Engineer: How does a binder cover exposed leucine, isoleucine and tyrosine side chains while also satisfying the histidines and arginines around them? That is the problem at this largely helical site on the middle component of a three-component ABC system from Enterobacter.

The target sequence is: MTTAIEHLSTLYYSPIIHERGFLEFYTSLIPRKNDILLSYLVLPLYFNSTTNIFFRNAKNTSSIITFLNKRERLIGLENNLAQFKTLTNRCMQRLFDEGYISIDSSMSICVNEKSNVSNDRKFFSNLAKILSQNEVDVTYRLLGVKKI

The starting minibinder, 91 residues long, is: SELDEIIDKMVLELLKAFLAKLEPVLGDKYPEIIYDMKKVIEGYKSLSKSDKKEVRKLFKKVVKEFSKVFPEFNDILEALEELEDLDDDDN

Here is the predicted structure of the unmutated complex.
């Protein structure tokens, strides 16, 4: 029984189905210095239902400040960043290896080819638009994250 | 119950259908996942009723995530949602 749950959990957290979200995120992000570090925010916010709903329903006026209006959205974020770090690294590495993304001297992600990007998944594009409003270090400071 | 047996048969067919669609998607990159799905199929009927419900719940989550990326899984998701409607009468 627990073995069956473990097997299905492996599929649920599979890089093959989540790597496209990173491609959509960076496609929608306005490039900036060190934006590779924003990758670590994507999965923790995606897999938490409360924060997923906020970004999926975000409007053009939404921001990190709007996000922070409900403090419960921060609960567990830093711990979740740590938990999803390995999966994020795997997803990003697959995108690099397949040539979908590259990185420049400013540590900014360049999307080389739009392939298999879902246009109907609003979470990733909305997150990118909100995170484009600040520099990377400001974003992490506003979210209260001290270490990645 | 007779309904429980019907549900078990339907779930097994959906697990097998999912595995069949999964193999070409994964190719040779994730052989452990194919093995894992085969073990789930082999052991499903011997699970307790509560363990079967937990497996069905997680299986639906997995199928939902795959269907966001691979539309060929949509029919399995729809079938799982119909199955949940049937199971609600049995609690």
């Amino acid at each position: 029984m627990t073995t069956a749950i473990e097997h299905l959990s492996t599929l649920y957290y599979s890089p093959i189905i989540h790597e496209r979200g990173f491609l959509e995120f960076y496609t929608s992000l306005i490039p900036r210095k060190n934006d590779i570090l924003l990758s670590y925010l994507v999965l923790p916010l995606y897999f938490n239902s409360t924060t997923n709903i906020f970004f999926r329903n975000a409007k053009n006026t939404s921001s990190i400040i709007t996000f922070l209006n409900k403090r419960e959205r921060l609960i567990g974020l830093e711990n979740n960043l740590a938990q999803f770090k390995t999966l994020t690294n795997r997803c990003m590495q697959r995108l690099f290896d397949e040539g979908y993304i590259s990185i420049d001297s400013s540590m900014s992600i360049c999307v080389n080819e739009k392939s298999n990007v879902s246009n109907d998944r609003k979470f990733f594009s909305n997150l990118a638009k909100i995170l484009s409003q600040n520099e990377v270090d400001v974003t992490y400071r506003l979210l209260g994250v001290k270490k990645i | 119950s007779e309904l429980d047996e019907i549900i078990d048969k339907m779930v097994l067919e959906l697990l097998k259908a999912f595995l069949a669609k999964l193999e070409p998607v994964l190719g040779d990159k994730y052989p452990e996942i194919i093995y894992d799905m085969k073990k789930v199929i082999e052991g499903y009927k011997s699970l307790s009723k509560s363990d079967k419900k937990e497996v069905r719940k997680l299986f639906k989550k997995v199928v939902k995530e795959f269907s966001k990326v691979f539309p060929e899984f949509n029919d399995i998701l729809e079938a799982l949602e119909e199955l949940e409607d049937l199971d609600d009468d049995d609690n």

Analyst: The binder meets the site mainly with its second and third helices. Helix 2 lies against the target's His7 and Leu11, while helix 3 runs past the target's Ile5, Leu8, Tyr12 and Ile17 to reach Tyr46. All structures and outcomes here are computed predictions, untested by experiment.

Engineer: Each variant builds on the working design, the best one so far. What does valine in place of Lys60 do?

Analyst: It is predicted to be neutral, so the working design stays. Neither side chain makes a lasting contact with the target from this position on helix 3.

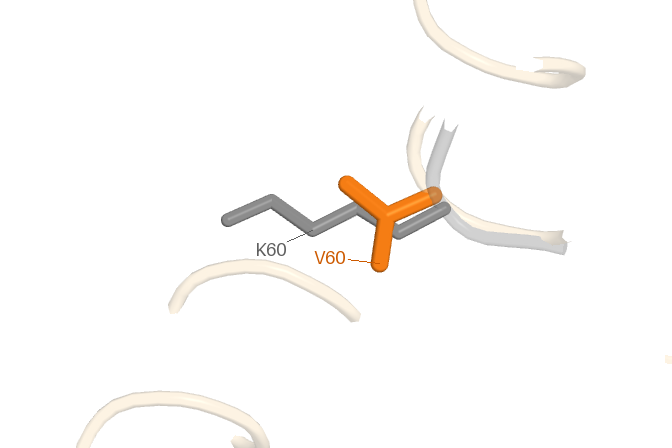
Valine in place of Lys60, with the old side chain gray and the new one orange; target residues, blue in other close-ups, are too distant to appear. Throughout, dashed lines are the polar contacts of just the one model drawn; the discussion ignores those that don't recur across predictions.

Engineer: And phenylalanine in place of Val62, on the same helix?

Analyst: That scores level with the working design and is not kept. Valine touches the target's Leu8, Leu11 and Tyr12. The ring gives up Leu8 and reaches Ile17, apparently an even trade of hydrophobic contacts.

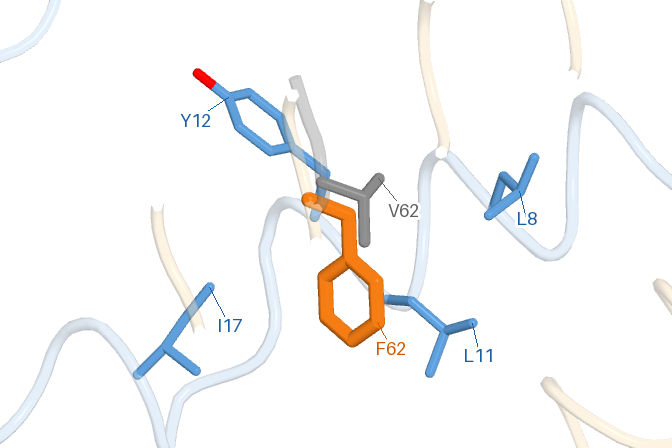
Phenylalanine in place of Val62, with target Leu8, Leu11, Tyr12 and Ile17.

Engineer: What about histidine in place of Asp36, on helix 2?

Analyst: This variant is a better predicted binder and becomes the working design. Like aspartate, histidine touches and hydrogen-bonds to the target's His7, but it also rests against Thr10 and Leu11. A ring that can be uncharged probably suits this partly hydrophobic patch better than a carboxylate does.

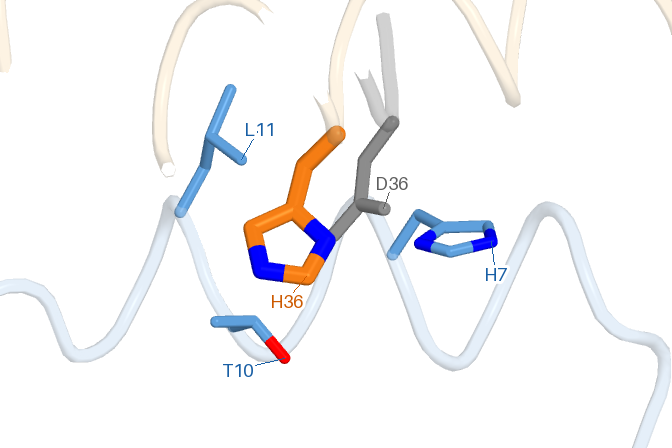
Histidine in place of Asp36, with target His7, Thr10 and Leu11.

Engineer: Suppose helix 3 takes phenylalanine in place of Val62 together with valine in place of Phe66.

Analyst: The pair is predicted to impair binding severely and is dropped. Position 62 again trades the target's Leu8 for Ile17. Where the binder's Phe66 covers target Leu11 and Ile17, valine only grazes Ile17. Losing that cover may be the cause, but neither mutation appears alone in this background.

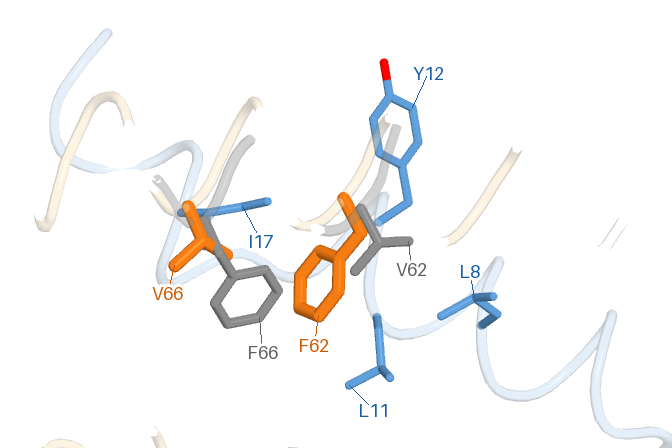
Phenylalanine in place of Val62 and valine in place of Phe66, with target Leu8, Leu11, Tyr12 and Ile17.

Engineer: How does leucine in place of His36 fare?

Analyst: It gives a poorer predicted binder, so histidine stays. Leucine still touches the target's His7, Thr10 and Leu11, but its side chain cannot hydrogen-bond to His7. Although contacts also shift elsewhere, this suggests that the position needs a polar group as well as bulk.

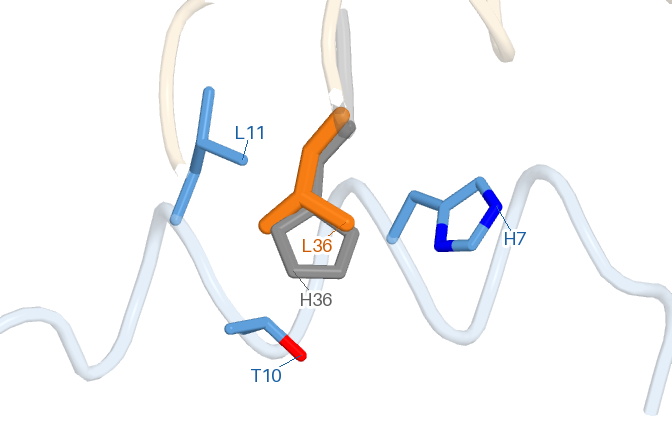
Leucine in place of His36, with target His7, Thr10 and Leu11.

Engineer: And lysine in place of Phe66?

Analyst: That scores far below the working design and is discarded. The model cannot place this binder reliably, so there are no new contacts to interpret. Plausibly, a charge is unwelcome where the ring lies against the target's Leu11 and Ile17.

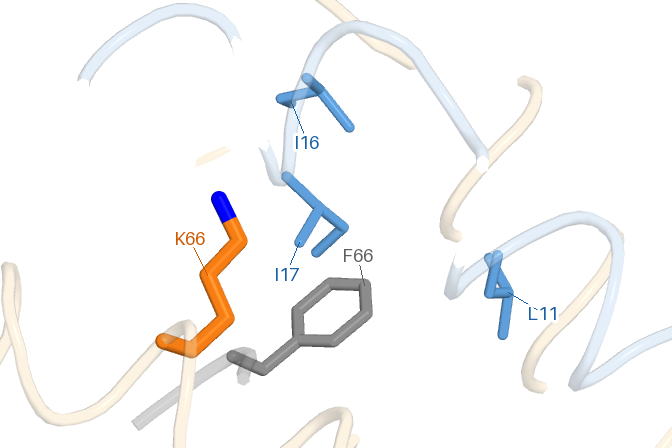
Lysine in place of Phe66, with target Leu11, Ile16 and Ile17.

Engineer: What happens with tyrosine in place of Lys61, on helix 3?

Analyst: It is expected to reduce affinity sharply, and lysine remains. Both side chains lean on the target's Tyr12, and the only loss is between the binder's Val55 and target Ile5. The contacts do not explain so large an effect.

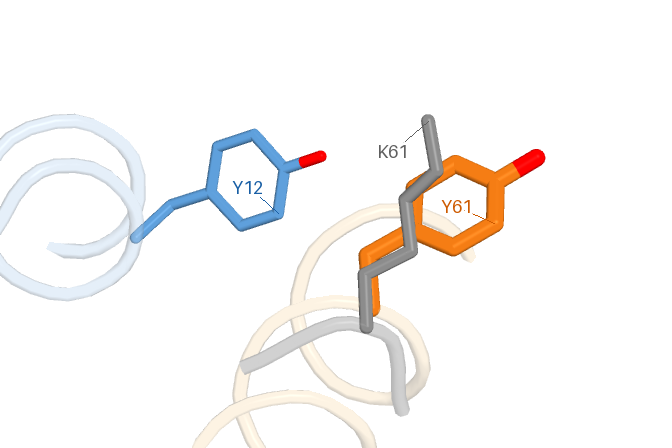
Tyrosine in place of Lys61, with target Tyr12.

Engineer: On helix 2, what about phenylalanine in place of Ile33 with histidine in place of Tyr35?

Analyst: Together they are predicted to be deleterious, and neither is kept. Position 33 extends its reach from the target's Leu11 to Thr10 and Ser14, while position 35 loses a faint contact with target His7. The binder's His36 also comes off Leu11, so the new ring may crowd its neighbor, though either mutation could be responsible.

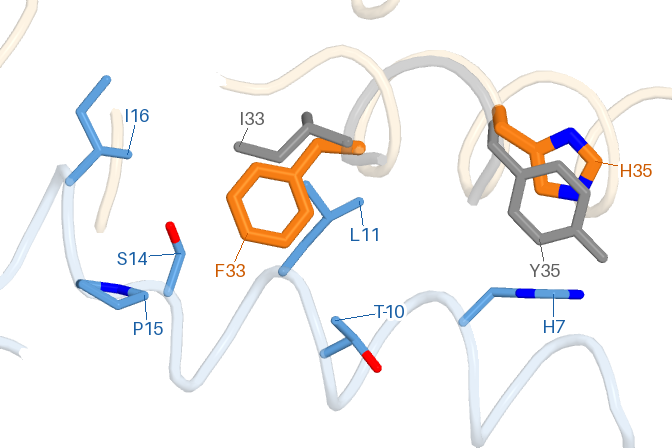
Phenylalanine in place of Ile33 and histidine in place of Tyr35, with target residues including His7, Thr10, Leu11 and Ser14.

Engineer: And methionine in place of Leu3 with tryptophan in place of Phe66?

Analyst: This pair is predicted to improve binding, and both enter the working design. Position 3, on helix 1, has no steady contact before or after. Tryptophan stays against the target's Ile17 and replaces packing against Leu11 with a hydrogen bond to that residue's backbone. Its indole NH, a donor that phenylalanine lacks, offers a possible explanation, but the two mutations' effects are not separated.

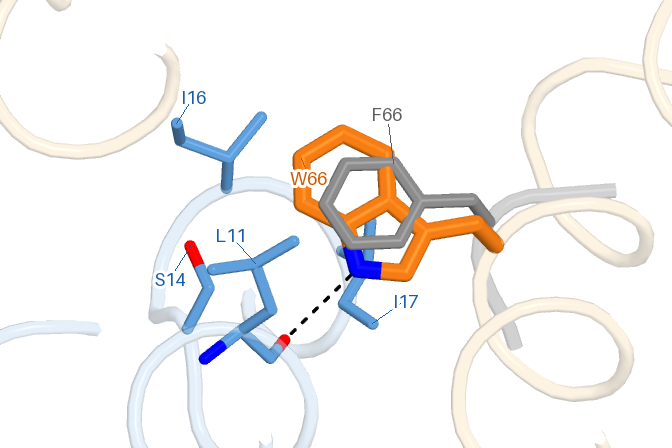
Tryptophan in place of Phe66, with target Leu11, Ser14, Ile16 and Ile17.

Engineer: Next door on helix 3, what does leucine in place of Glu65 do?

Analyst: It makes a much poorer predicted binder, so glutamate stays. Glutamate lies against the target's Tyr12 and Tyr46 and hydrogen-bonds to the latter. Leucine touches target Tyr12, Ile17 and His18 but leaves Tyr46, and the binder's Lys68 loses its own hydrogen bond there. The added hydrophobic contact seems a poor substitute for those polar links.

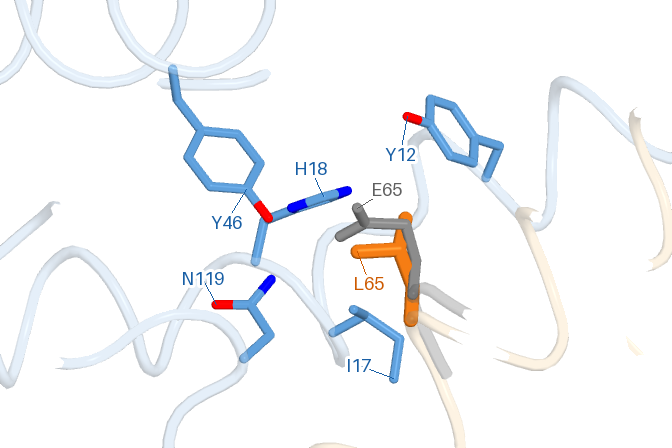
Leucine in place of Glu65, with target Tyr12, Ile17, His18, Tyr46 and Asn119.

Engineer: How about arginine in place of His36 plus leucine in place of Lys39, both on helix 2?

Analyst: Predicted binding is essentially unchanged, and the pair is not adopted. Arginine preserves the hydrogen bond to the target's His7 and the packing against His7, Thr10 and Leu11. Leucine touches His7 just as lysine does. This fits the idea that position 36 needs both reach and hydrogen bonding.

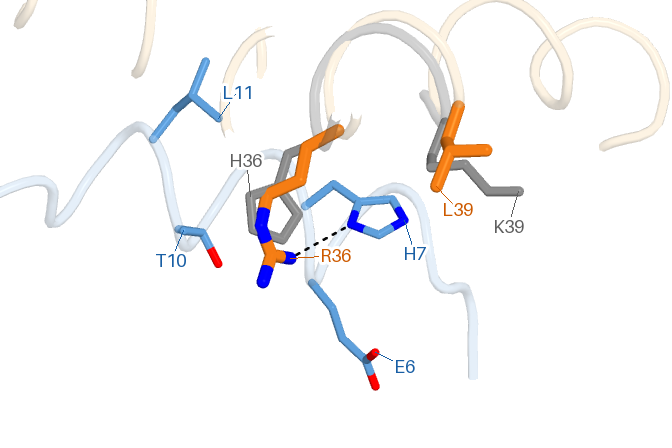
Arginine in place of His36 and leucine in place of Lys39, with target Glu6, His7, Thr10 and Leu11.

Engineer: And tyrosine in place of Phe59, on helix 3?

Analyst: The mutation is predicted to be neutral, so phenylalanine remains. Either ring rests on the target's Leu8, and the added hydroxyl finds no hydrogen-bond partner on the target.

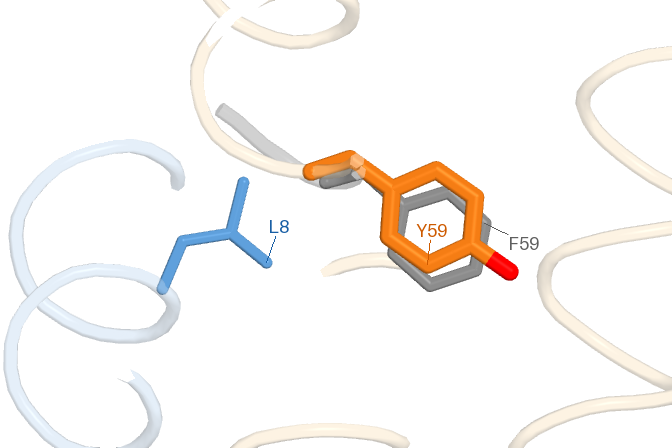
Tyrosine in place of Phe59, with target Leu8.

Engineer: What if helix 2 has alanine in place of both Tyr35 and Met37?

Analyst: That variant scores about the same as the working design, which stands. Position 35 loses its glancing contact with the target's His7, and position 37 now only brushes Leu11. The binder's Val62 also leaves Leu11, while its Val55 picks up target Leu8. Neither large side chain appears essential.

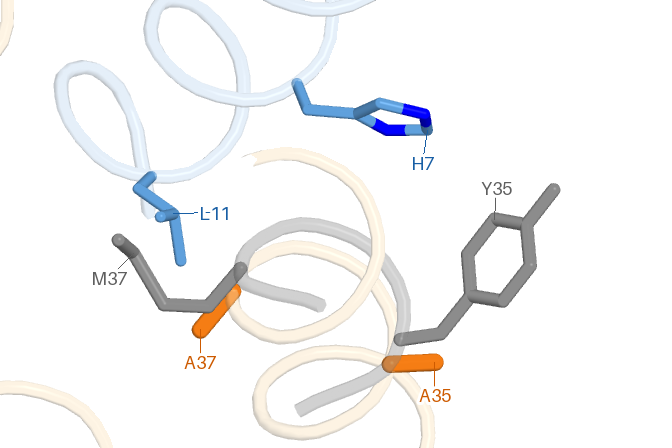
Alanine in place of both Tyr35 and Met37, with target His7 and Leu11.

Engineer: What does tyrosine in place of Val62 give?

Analyst: It is predicted to be strongly deleterious and is set aside. The ring keeps the target's Leu11 and Tyr12 and swaps Leu8 for Ile17. Nearby, the binder's Leu58 and Phe59 lose target Ile5 and Leu8, respectively. A bulky, polar-tipped ring may disturb how helix 3 sits in this design.

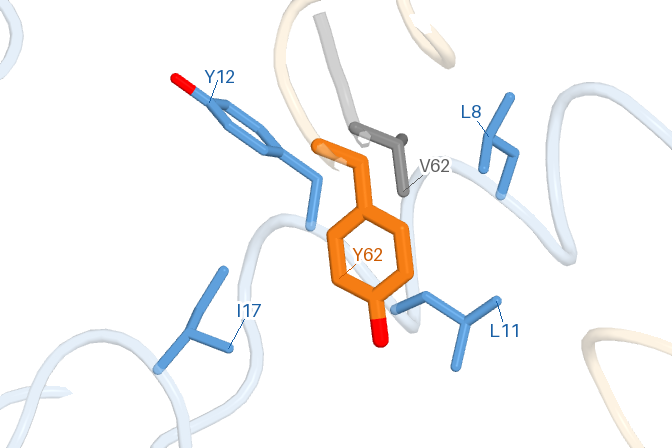
Tyrosine in place of Val62, with target Leu8, Leu11, Tyr12 and Ile17.

Engineer: And serine in place of Glu65?

Analyst: Affinity is expected to fall steeply, so glutamate is retained. Serine touches the target's Tyr12 but seems too short to reach Tyr46. A new salt bridge between binder Lys68 and target Asp120 does not compensate. Serine and leucine both forfeit Tyr46, which points to that interaction as the important one.

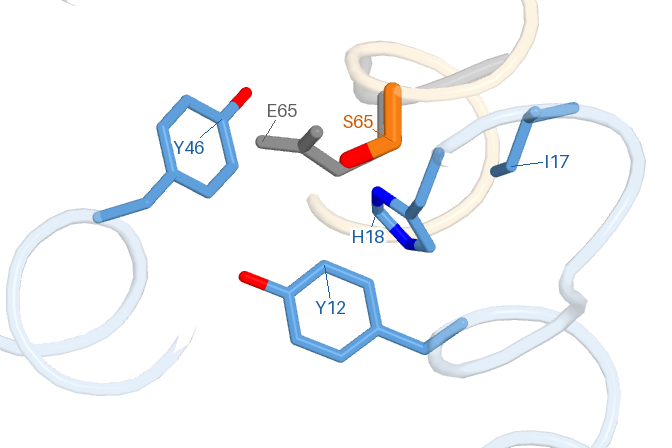
Serine in place of Glu65, with target Tyr12, Ile17, His18 and Tyr46.

Engineer: What about asparagine in place of Tyr30, in the loop before helix 2, with phenylalanine in place of Trp66?

Analyst: The combination scores below the working design and is not carried forward. Tyrosine covers the target's Ile16 and Arg94 and hydrogen-bonds to the arginine, whereas asparagine hardly reaches either. Phenylalanine regains packing against target Leu11 but cannot bond to its backbone. Either lost hydrogen bond could matter.

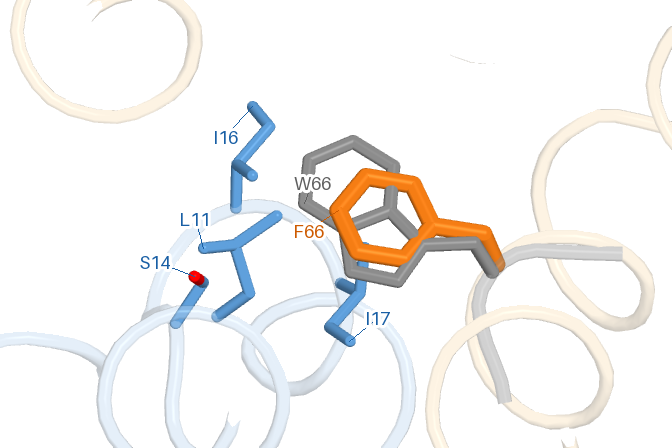
Phenylalanine in place of Trp66, with target Leu11, Ser14, Ile16 and Ile17.

Engineer: How does phenylalanine in place of Val62 behave in the current working design?

Analyst: Here it is predicted to impair binding greatly, so valine stays. The ring touches the target's Leu11 and Tyr12 but loses Leu8 without gaining Ile17, and the binder's Trp66 loses its hydrogen bond to the Leu11 backbone. Since the same mutation is neutral in the starting design, it may be competing for space with the larger tryptophan one helical turn away.

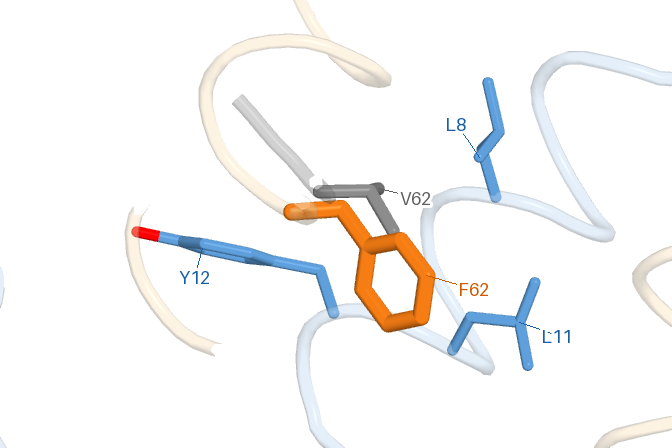
Phenylalanine in place of Val62, with target Leu8, Leu11 and Tyr12.

Engineer: And tyrosine in place of Lys68, on helix 3?

Analyst: It is expected to enhance affinity and joins the working design. Lysine's hydrogen bond to the target's Tyr46 gives way to packing against Arg121. The binder's Glu65 and Val69 gain target His18 and Arg20, respectively, while its Tyr30 loses packing against Arg94. An aromatic ring probably suits this arginine-rich edge better than another positive charge.

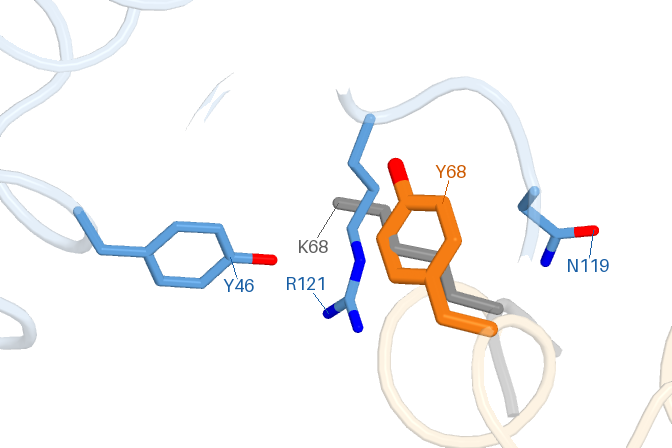
Tyrosine in place of Lys68, with target Tyr46, Asn119 and Arg121.

Engineer: Which design is best overall?

Analyst: That one, carrying Met3, His36, Trp66 and Tyr68. It is a far better predicted binder than the starting design, and its interface is modelled with confidence.

Its sequence is: SEMDEIIDKMVLELLKAFLAKLEPVLGDKYPEIIYHMKKVIEGYKSLSKSDKKEVRKLFKKVVKEWSYVFPEFNDILEALEELEDLDDDDN

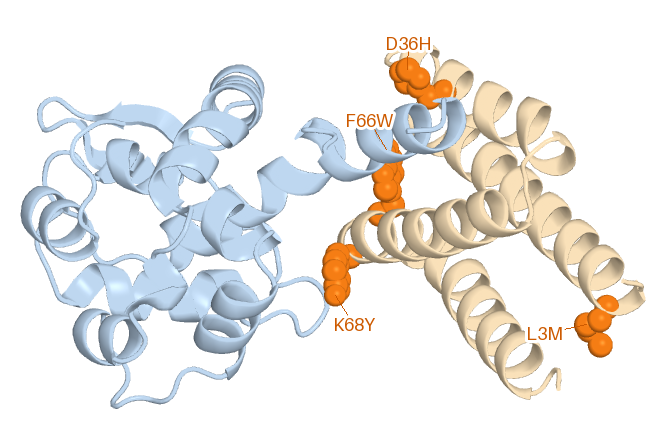
The whole final complex, with the target pale blue, the binder pale orange and side chains that differ from the start as orange spheres.

Engineer: So what does this target want from a binder?

Analyst: The predictions favor a hydrophobic center with well-placed hydrogen bonds around it. The binder's Ile33, Val40, Leu58, Phe59 and Val62 cover the target's Leu8 and Leu11. Binder position 36 does best with a side chain such as histidine that both packs and bonds to target His7, and position 65 with glutamate reaching target Tyr46.

The favored design also has tyrosine at 68 against the target's Arg121, tryptophan at 66 bonding to the Leu11 backbone, and tyrosine at 30 bonding to Arg94, although the evidence for the latter two comes from paired mutations. Binder positions 35, 37, 39 and 60 appear more tolerant.

The predictions argue against lysine, and probably a small side chain, at 66, against losing the hydrogen bonds at 36 or 65, and against tyrosine at 61. With tryptophan at 66, they favor compact valine at 62 over an aromatic ring.